# Antibody mutations against secreted Ly-6/uPAR domain-containing protein 2

The target is secreted Ly-6/uPAR domain-containing protein 2 from Vulpes.

Target sequence: MRLLLGLLLAAALSLEPARALSCHQCKGFGGCLHPSTCPWGSNYCVSIATRVPFSVIDMPLVTKSCYSGCPDIATLGLGPHVSIVCCQFSLCNTD

Starting antibody Fv, with each chain numbered sequentially: VH: QVQLVQSGSELKKPGASVKVSCKASEYKITELIINWVKQAPGQGFEWMGWIETVLGKPTYAQGFTGRFVFSLDTSVSTAYLQISSLKAEDTATYYCANDGGGALAYWGQGTTVTVSS VL: DVVMTQTPPSLPVNPGEPASISCRSSQSLLNSNGNTILHWYLQKPGQSPQLLIYKASDRFSGVPDRFSGSGSGTDFTLKISWVEAEDVGVYFCSQELQLPDTFGGGTKLEIK

In silico complex, binder last:
Amino acid sequence: MRLLLGLLLAAALSLEPARALSCHQCKGFGGCLHPSTCPWGSNYCVSIATRVPFSVIDMPLVTKSCYSGCPDIATLGLGPHVSIVCCQFSLCNTD
Amino acid sequence: QVQLVQSGSELKKPGASVKVSCKASEYKITELIINWVKQAPGQGFEWMGWIETVLGKPTYAQGFTGRFVFSLDTSVSTAYLQISSLKAEDTATYYCANDGGGALAYWGQGTTVTVSS
Amino acid sequence: DVVMTQTPPSLPVNPGEPASISCRSSQSLLNSNGNTILHWYLQKPGQSPQLLIYKASDRFSGVPDRFSGSGSGTDFTLKISWVEAEDVGVYFCSQELQLPDTFGGGTKLEIK
Repeated sequence: MRLLLGLLLAAALSLEPARALSCHQCKGFGGCLHPSTCPWGSNYCVSIATRVPFSVIDMPLVTKSCYSGCPDIATLGLGPHVSIVCCQFSLCNTD
Repeated sequence: QVQLVQSGSELKKPGASVKVSCKASEYKITELIINWVKQAPGQGFEWMGWIETVLGKPTYAQGFTGRFVFSLDTSVSTAYLQISSLKAEDTATYYCANDGGGALAYWGQGTTVTVSS
Repeated sequence: DVVMTQTPPSLPVNPGEPASISCRSSQSLLNSNGNTILHWYLQKPGQSPQLLIYKASDRFSGVPDRFSGSGSGTDFTLKISWVEAEDVGVYFCSQELQLPDTFGGGTKLEIK
């Protein structure tokens, strides 16, 4: 009993290293995936989709990156051809 | 049609700084994705990186992660390339280009930076 | 990095003759949506580059139909069915599938 509880306590107290957030960091029309470790202090994975003028591919340009904070479309005054999606666990900014 | 107008060419001494501007005229800069491309004299193109213009987040190619800074002023629809601690190897024409659908469809006229001692 | 190998480095031609430029990538340029992210540019003397062909084979707006692109996977060709004096300049292939974007070394087309 005591040894088992000690093993469970040791496992619970095992150093869980503060893992840096990982996000996809890439660009691509229609989407992209490229796992990368974020700089220290990043707490969001972000995808930004933009319909650019005179696009030669009928798909939005998707950019993905690490951010500190989640940007708000309304506060930034962005137009209807831009969308932003944020999430907070590693590699969550999928297509 | 997108028009990108760059600032004039510059002659600089080693160790100085330069700031190249790239103004978008037909669209808000936030509707564009601005890439920076270097062309050394008599050579091909080297992609330096881009600035995501919605949030102003730069991405730099390896080799351009130190002395090179991309920035944005959305109030004047302008992107900037700043190069500090200029070296002779920075002598080149620098282009901004809009990523218009998976290709660099629209280019600025180029800004030649000459670094001579 | 994706290496783009372009041949020939110099291409002298007579007006009215065909021309062909080759580009090879170190990796496939086919994306998950079935698009080939390979482009061709022309830089005329003293000018900024202009897009000619995107997605290996699609002509950009205003590009004459004597320009054509072909290829898939890793091997690509730009053809000019007949060369005119205004075609003089340096031709570049590029890829934007993977960062960093990379360019071929260029082909200088000259009139003999």

All structures and binding effects here are model predictions, so experiments might show something different.

## Heavy-chain Leu55 to Phe

With phenylalanine in place of heavy-chain Leu55, in CDR-H2, the first candidate ranks about level with the starting design. Leucine rests against target Ile48, Tyr67 and Pro71. The ring keeps these hydrophobic partners and also reaches Leu76 and Ile84, while heavy-chain Tyr106 loses target Phe54. The wider reach brings no net benefit, so the start remains the running best.

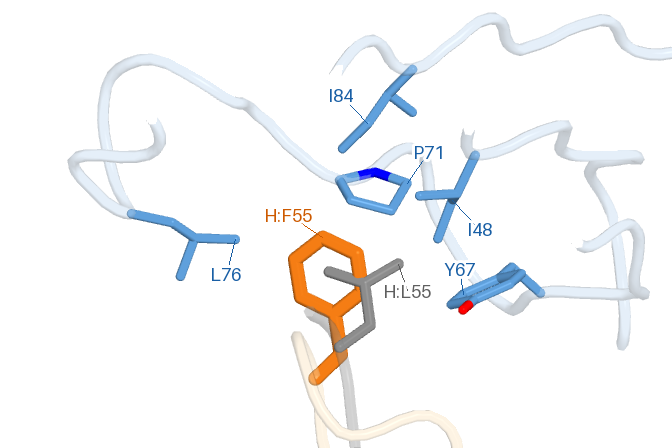
Phenylalanine in place of heavy-chain Leu55 near target Ile48, Tyr67, Pro71, Leu76 and Ile84, with the old side chain gray, the new one orange and target residues blue. Dashes in these pictures mark polar contacts in a single prediction; only those that persist from model to model count as bonds in the text.

## Heavy-chain Ile33 to Pro, Glu52 to Asn, Leu55 to Ile and Gly101 to Asp

This candidate puts proline in place of Ile33, asparagine in place of Glu52, isoleucine in place of Leu55 and aspartate in place of Gly101, all in the heavy chain. It is predicted to bind more tightly and becomes the running best.

In CDR-H1, Pro33 keeps isoleucine's contact with target Leu61. In CDR-H2, position 52 trades packing on target Ile48 and a hydrogen bond to Tyr67 for a hydrogen bond to Thr63, while Ile55 retains Tyr67 and Pro71 but leaves Ile48. In CDR-H3, where Gly101 only grazed a target loop, aspartate hydrogen-bonds to Ser55 and the Val56 backbone and lies against Ile57. Anchoring that loop may help, but no single mutation can take the credit.

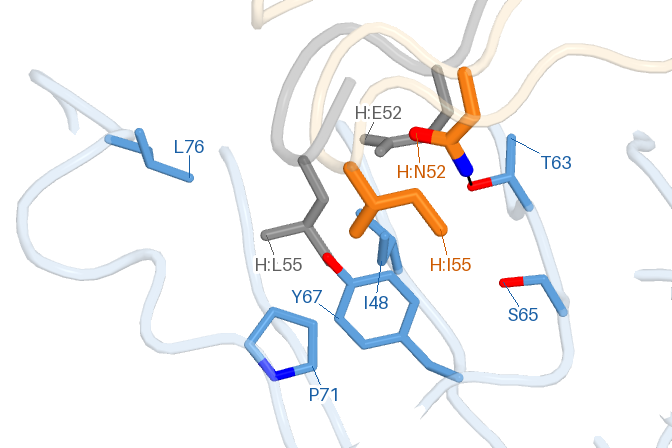
Isoleucine in place of heavy-chain Leu55 and asparagine in place of Glu52, near target Ile48, Thr63, Ser65, Tyr67 and Pro71.

## Heavy-chain Pro33 to Arg and Asp99 to Tyr

Arginine in place of heavy-chain Pro33, together with tyrosine in place of heavy-chain Asp99, ranks far worse. Pro33 sat against target Leu61, and Asp99 formed a salt bridge with target Lys27 while touching Phe29 and Leu61. The candidate has no reliable placement, so its contacts are unknown. Added bulk, or a more positive surface facing Lys27, could be responsible. Neither mutation is kept.

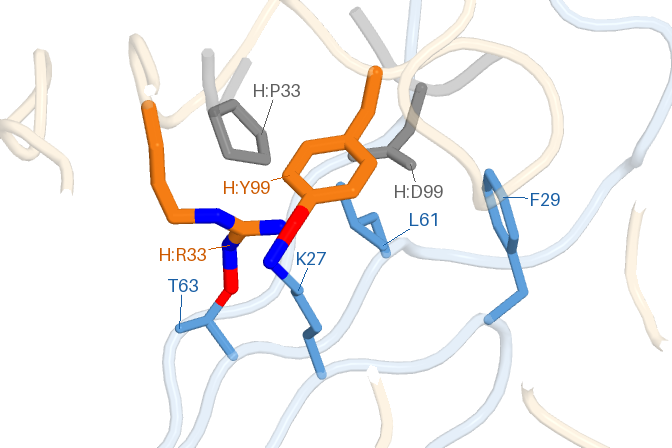
Arginine in place of heavy-chain Pro33 and tyrosine in place of Asp99, near target Lys27, Phe29, Leu61 and Thr63.

## Heavy-chain Asn35 to Tyr and Ile55 to Val

Predicted binding is weaker with tyrosine in place of heavy-chain Asn35 and valine in place of heavy-chain Ile55. Asn35 hydrogen-bonded to target Lys27, and Ile55 covered target Tyr67 and Pro71. The new arrangement is uncertain: tyrosine might crowd the lysine, or the shorter valine might cover less surface. Both are dropped.

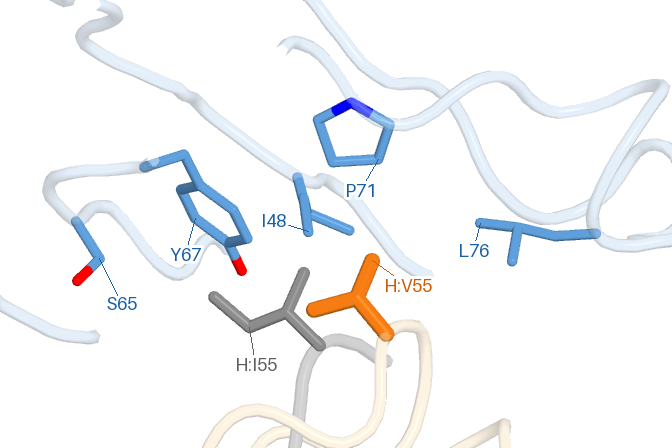
Valine in place of heavy-chain Ile55, near target Ile48, Tyr67 and Pro71.

## Heavy-chain Lys28 to Leu

Leucine in place of heavy-chain Lys28 leaves the ranking essentially unchanged. The CDR-H1 lysine only brushes target Leu78, and leucine finds no lasting partner, suggesting that this side chain matters little to the interface. The running best keeps lysine.

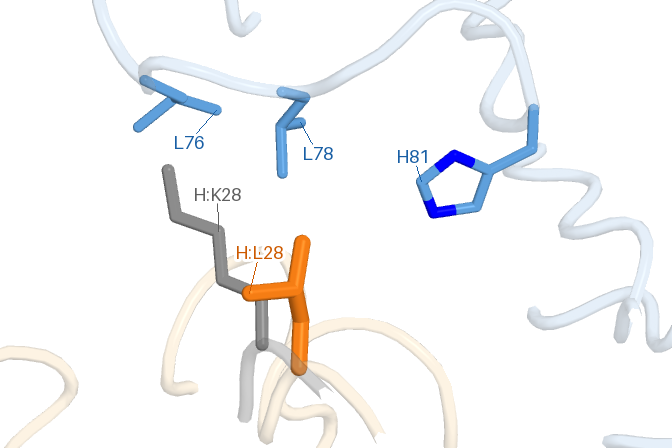
Leucine in place of heavy-chain Lys28, with target Leu76, Leu78 and His81.

## Heavy-chain Asp101 to Arg

With arginine in place of heavy-chain Asp101, the candidate is inferior by the score and is set aside. No dependable pose emerges. Aspartate hydrogen-bonded to target Ser55 and the Val56 backbone, and a long, positive hydrogen-bond donor probably cannot stand in for that short acceptor.

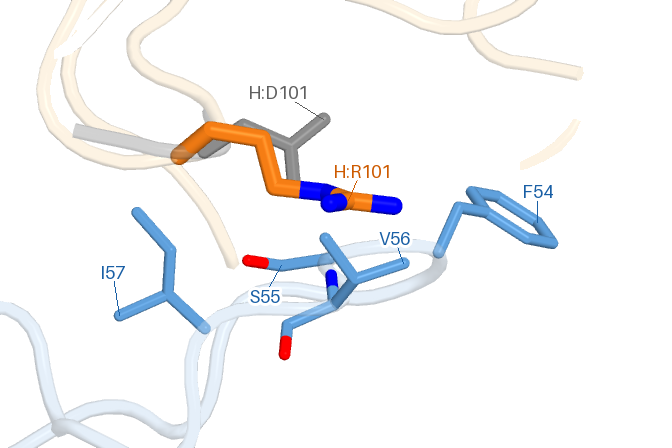
Arginine in place of heavy-chain Asp101, laid onto the earlier design's pose beside target Phe54, Ser55, Val56 and Ile57.

## Heavy-chain Gly100 to Gln and Asp101 to Asn

Glutamine in place of heavy-chain Gly100 and asparagine in place of heavy-chain Asp101 give weaker predicted binding, and both are discarded. Gly100 lay just within reach of target Phe29 and Val52, next to aspartate's hydrogen bonds with the target loop. With the new pose unresolved, the cause could be the added side chain, the lost charge or both.

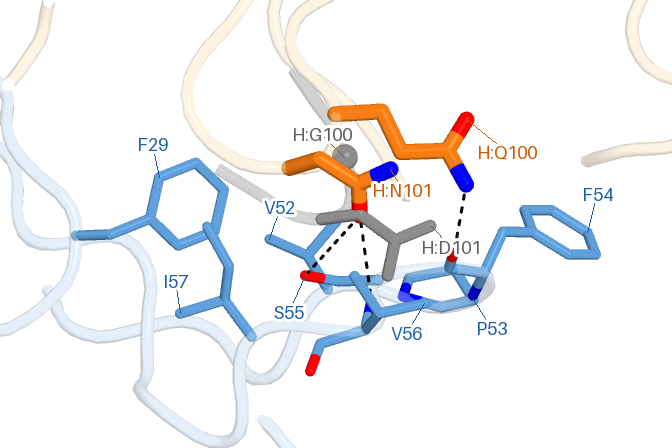
Glutamine in place of heavy-chain Gly100 and asparagine in place of Asp101, near target Phe29, Val52, Ser55 and Val56.

## Heavy-chain Glu31 to Asp

The candidate with aspartate in place of heavy-chain Glu31 ranks about the same. The shorter CDR-H1 acid keeps the hydrogen bond to target His81 but no longer packs against it. Elsewhere gains and losses seem to cancel: heavy-chain Leu32 meets target Phe54, for example, while heavy-chain Lys57 loses its bond to target Gln25. The running best is unchanged.

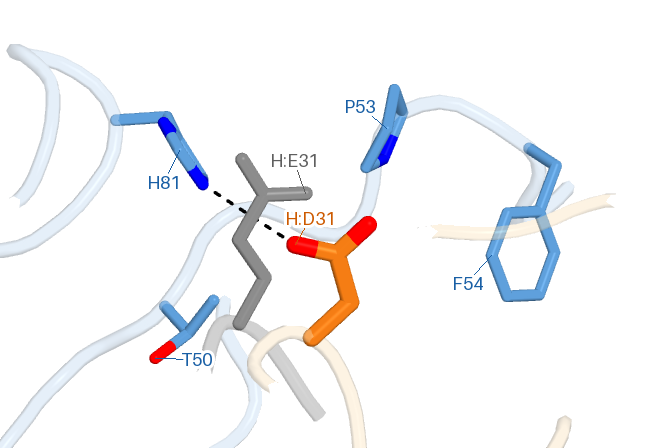
Aspartate in place of heavy-chain Glu31, near target Thr50, Pro53, Phe54 and His81.

## Heavy-chain Gly100 to Ile

Isoleucine in place of heavy-chain Gly100 is predicted to bind more weakly, so glycine stays. Nearby target Phe29 and Val52 are hydrophobic, yet the candidate cannot be placed with confidence. CDR-H3 may need glycine's small size or backbone freedom here, which would also fit the earlier result with glutamine.

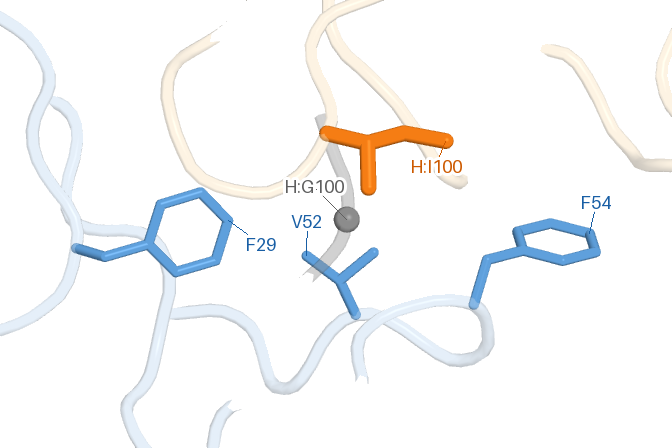
Isoleucine in place of heavy-chain Gly100, near target Phe29, Val52 and Phe54.

## Heavy-chain Gly102 to Tyr

Tyrosine in place of heavy-chain Gly102 is superior by the score and joins the running best. Glycine scarcely reached target Phe29 and Ile57, whereas the ring settles against both. Covering these nonpolar side chains apparently outweighs the cost to neighbouring heavy-chain Asp101, which loses its packing on target Ser55 and its bond to the Val56 backbone.

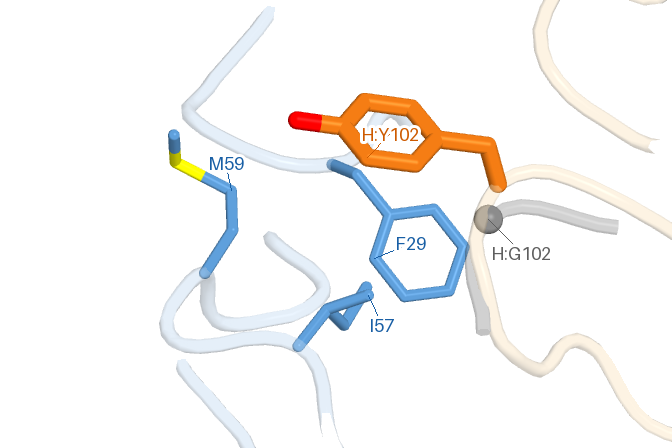
Tyrosine in place of heavy-chain Gly102, near target Phe29, Ile57 and Met59.

## Light-chain Leu99 to Gln

Predicted binding is stronger with glutamine in place of light-chain Leu99, and this CDR-L3 mutation is carried forward. In the preceding design leucine has no consistent target contact, and glutamine only skims target Lys27. Heavy-chain Lys57 gains a hydrogen bond to the target's Cys66 backbone. A polar residue may suit the lysine's surroundings, but these contacts explain little.

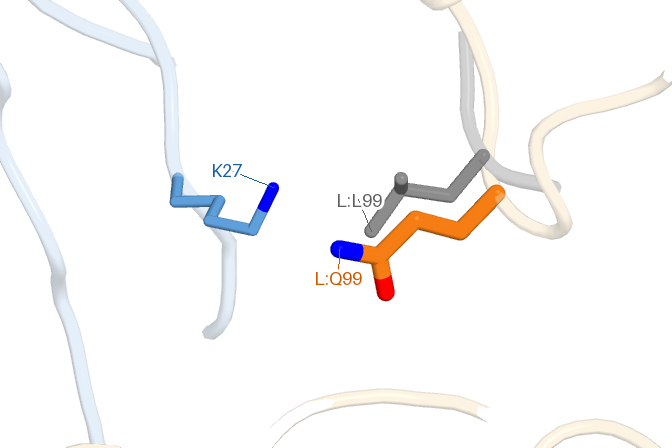
Glutamine in place of light-chain Leu99, beside target Lys27.

## Heavy-chain Lys57 to Phe

With phenylalanine in place of heavy-chain Lys57, the candidate ranks better and becomes the running best. The CDR-H2 lysine hydrogen-bonded to target Gln25, Ser65 and the Cys66 backbone. The ring instead lies across Pro39, Ser65, Cys66 and Tyr67, while heavy-chain Tyr27 and Leu32 gain contact with target Phe54. Burying this surface is plausibly worth more than hydrogen bonds that a flexible lysine could also make with water.

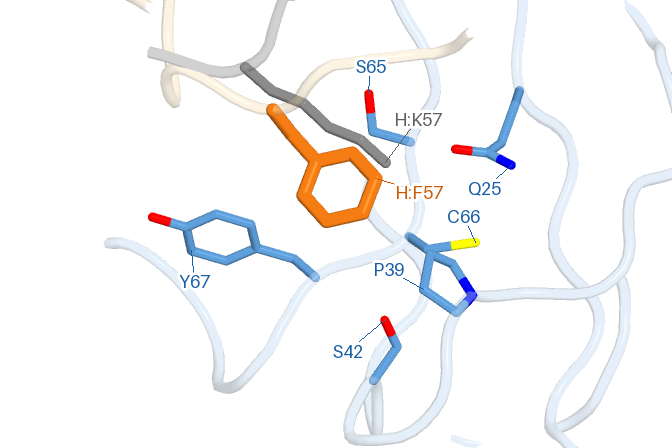
Phenylalanine in place of heavy-chain Lys57, near target Gln25, Pro39, Ser65, Cys66 and Tyr67.

## Light-chain Gln98 to Asp

Aspartate in place of light-chain Gln98 makes no real difference to predicted binding and is not adopted. Glutamine has no stable target partner, and aspartate makes only glancing contact with target His34. This CDR-L3 position seems too peripheral for the charge to count.

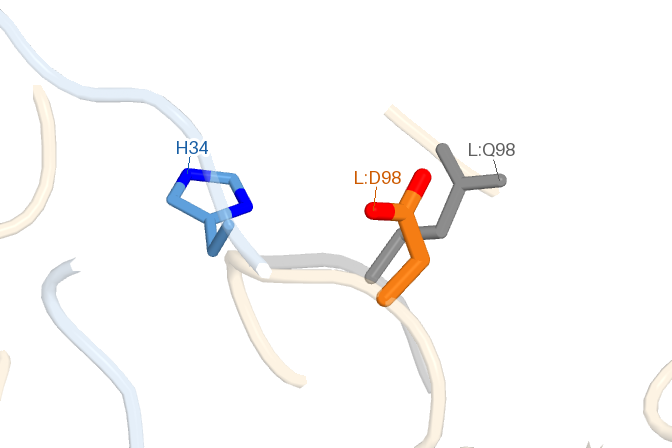
Aspartate in place of light-chain Gln98, beside target His34.

## Heavy-chain Glu31 to Asp and Asp99 to Asn

Combining aspartate in place of heavy-chain Glu31 with asparagine in place of heavy-chain Asp99 yields tighter predicted binding, and both enter the running best. Glu31, which by now rests on target Pro53, gives way to an aspartate that hydrogen-bonds to His81. Asn99 stays against target Lys27, exchanging the salt bridge for a hydrogen bond. Heavy-chain Asp101 also recovers its packing on target Ser55 and its bond to the Val56 backbone.

Asp31 alone made no difference earlier, but the background has changed, so the gain cannot be assigned to Asn99. Target Lys27 does appear to accept a neutral partner here.

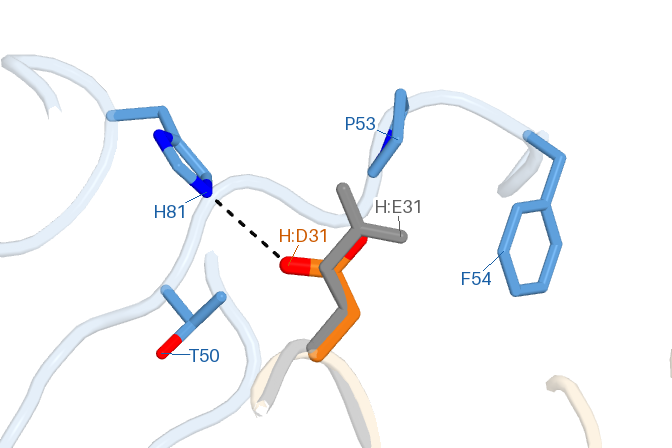
Aspartate in place of heavy-chain Glu31, with target Thr50, Pro53, Phe54 and His81.

## Heavy-chain Pro33 to Phe

Phenylalanine in place of heavy-chain Pro33 ranks far worse and is rejected. Proline fits against target Lys27 and Leu61, whereas the new candidate has no trustworthy pose. A large ring probably overfills this site, and proline's restraint on the backbone is lost as well.

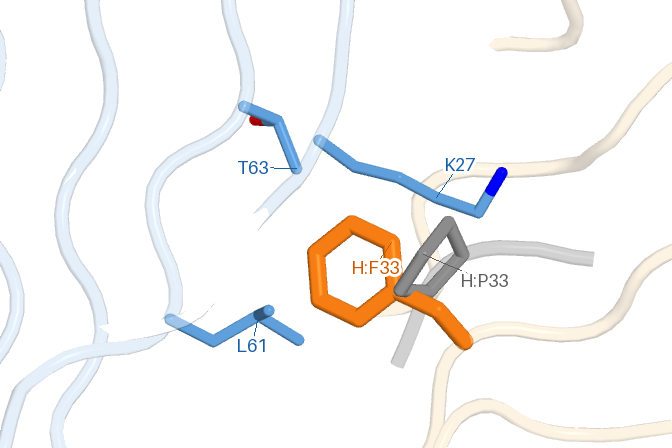
Phenylalanine in place of heavy-chain Pro33, near target Lys27, Leu61 and Thr63.

## Heavy-chain Pro33 to Val and Pro58 to Leu

Predicted binding is much weaker with valine in place of heavy-chain Pro33 and leucine in place of heavy-chain Pro58, so both prolines stay. Valine keeps target Leu61 but exchanges Lys27 for Thr63. Position 58 remains marginal, shifting from target Gln25 to Ser65. Heavy-chain Thr30 loses target Leu78, and heavy-chain Leu32 loses Val52 and Phe54, although CDR-H2 gains some packing. Removing either proline may alter the loop shapes that support those contacts.

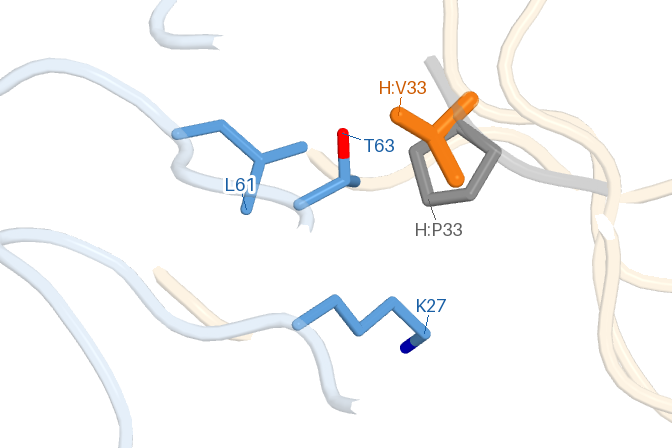
Valine in place of heavy-chain Pro33, near target Lys27, Leu61 and Thr63.

## Heavy-chain Asp31 to Asn and Ile55 to Tyr

Asparagine in place of heavy-chain Asp31, paired with tyrosine in place of heavy-chain Ile55, is markedly inferior by the score and is not retained. Asn31 still bonds to target His81 and adds packing there and on Pro53. Tyr55 covers target Ile48, Tyr67 and Pro71, as isoleucine now does, but trades a backbone hydrogen bond to Tyr67 for a bond to Ser65.

Heavy-chain Asn52 loses target Thr63, and heavy-chain Tyr27 and Leu32 lose target Phe54, so the cost may lie in these knock-on changes. Since phenylalanine was tolerated at position 55 in the starting design, ring size alone is a doubtful explanation.

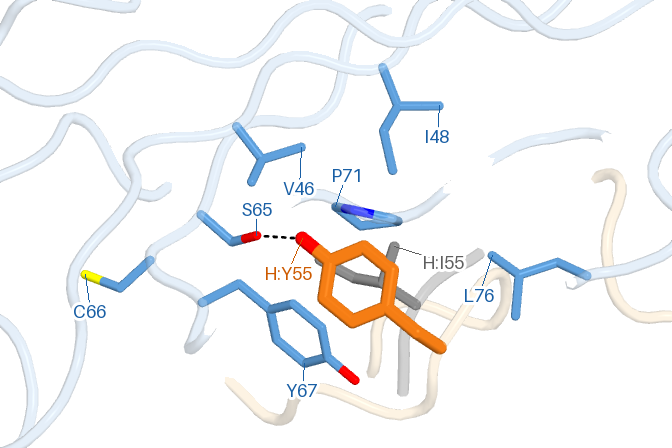
Tyrosine in place of heavy-chain Ile55, near target Ile48, Ser65, Tyr67 and Pro71.

## Heavy-chain Asn52 to Thr, Phe57 to Tyr, Asp101 to Trp and Tyr102 to His

This candidate has threonine in place of Asn52, tyrosine in place of Phe57, tryptophan in place of Asp101 and histidine in place of Tyr102, all in the heavy chain. It is predicted to bind far more weakly, and none is kept.

Thr52 gives up asparagine's hydrogen bonds to target Thr63 and Ser65, and Tyr57 loses target Pro39. Trp101 merely leans on target Val56, where aspartate hydrogen-bonded to the loop. His102 touches target Phe29 as well as Ile57, which tyrosine still contacted. Heavy-chain Asn99 also loses its bond to target Lys27. The depleted hydrogen bonding is a likely cause, though the mutations cannot be separated.

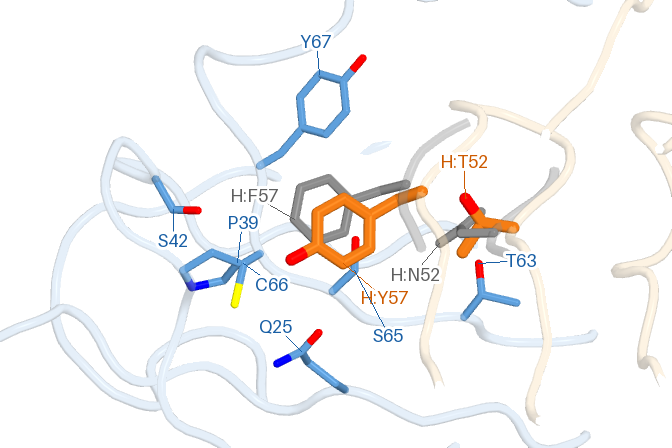
Tyrosine in place of heavy-chain Phe57 and threonine in place of Asn52, near target Pro39, Thr63, Ser65, Cys66 and Tyr67.

## The final design and what the target wants

The best design overall is the candidate that added heavy-chain Asp31 and Asn99. It also carries heavy-chain Pro33, Asn52, Ile55, Phe57, Asp101 and Tyr102, and light-chain Gln99. It ranks far better than the start, with a confidently predicted interface.

Final sequence: VH: QVQLVQSGSELKKPGASVKVSCKASEYKITDLPINWVKQAPGQGFEWMGWINTVIGFPTYAQGFTGRFVFSLDTSVSTAYLQISSLKAEDTATYYCANNGDYALAYWGQGTTVTVSS VL: DVVMTQTPPSLPVNPGEPASISCRSSQSLLNSNGNTILHWYLQKPGQSPQLLIYKASDRFSGVPDRFSGSGSGTDFTLKISWVEAEDVGVYFCSQELQQPDTFGGGTKLEIK

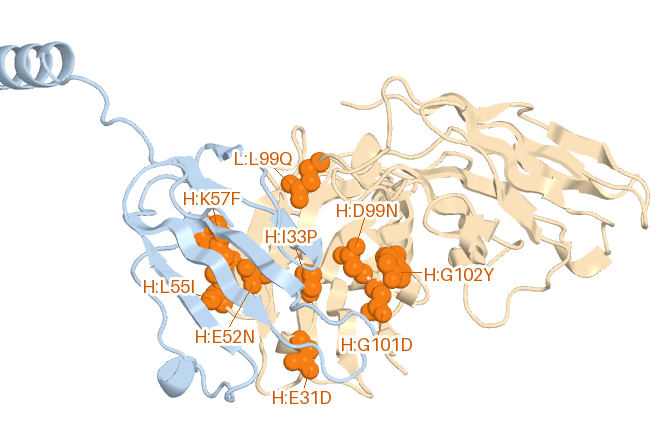
The whole final complex, with the target pale blue, the binder pale orange and side chains that differ from the start as orange spheres.

The predictions favor compact polar partners for the target's polar groups. Heavy-chain Asn35 and Asn99 hydrogen-bond to target Lys27, with Pro33 and Trp50 packed alongside. Heavy-chain Asn52 serves target Thr63 and Ser65, Asp31 meets His81, and Asp101 holds Ser55 and the Val56 backbone. Light-chain Gln99 ends up bonded to the target's Gln25 backbone.

Around these, the predictions favor hydrophobic cover from the heavy chain: Ile55 on target Ile48, Tyr67 and Pro71; Phe57 across target Pro39 and Ser65 to Tyr67; Tyr102 on target Ile57; and Val2, Tyr27 and Leu32 around target Phe54.

They disfavor bulk at heavy-chain position 33, replacing heavy-chain Gly100, and arginine at heavy-chain position 101. Combinations that disturb the hydrogen bonds of heavy-chain Asn52 or the packing on target Phe54 also rank poorly, even when the new side chains make contacts of their own.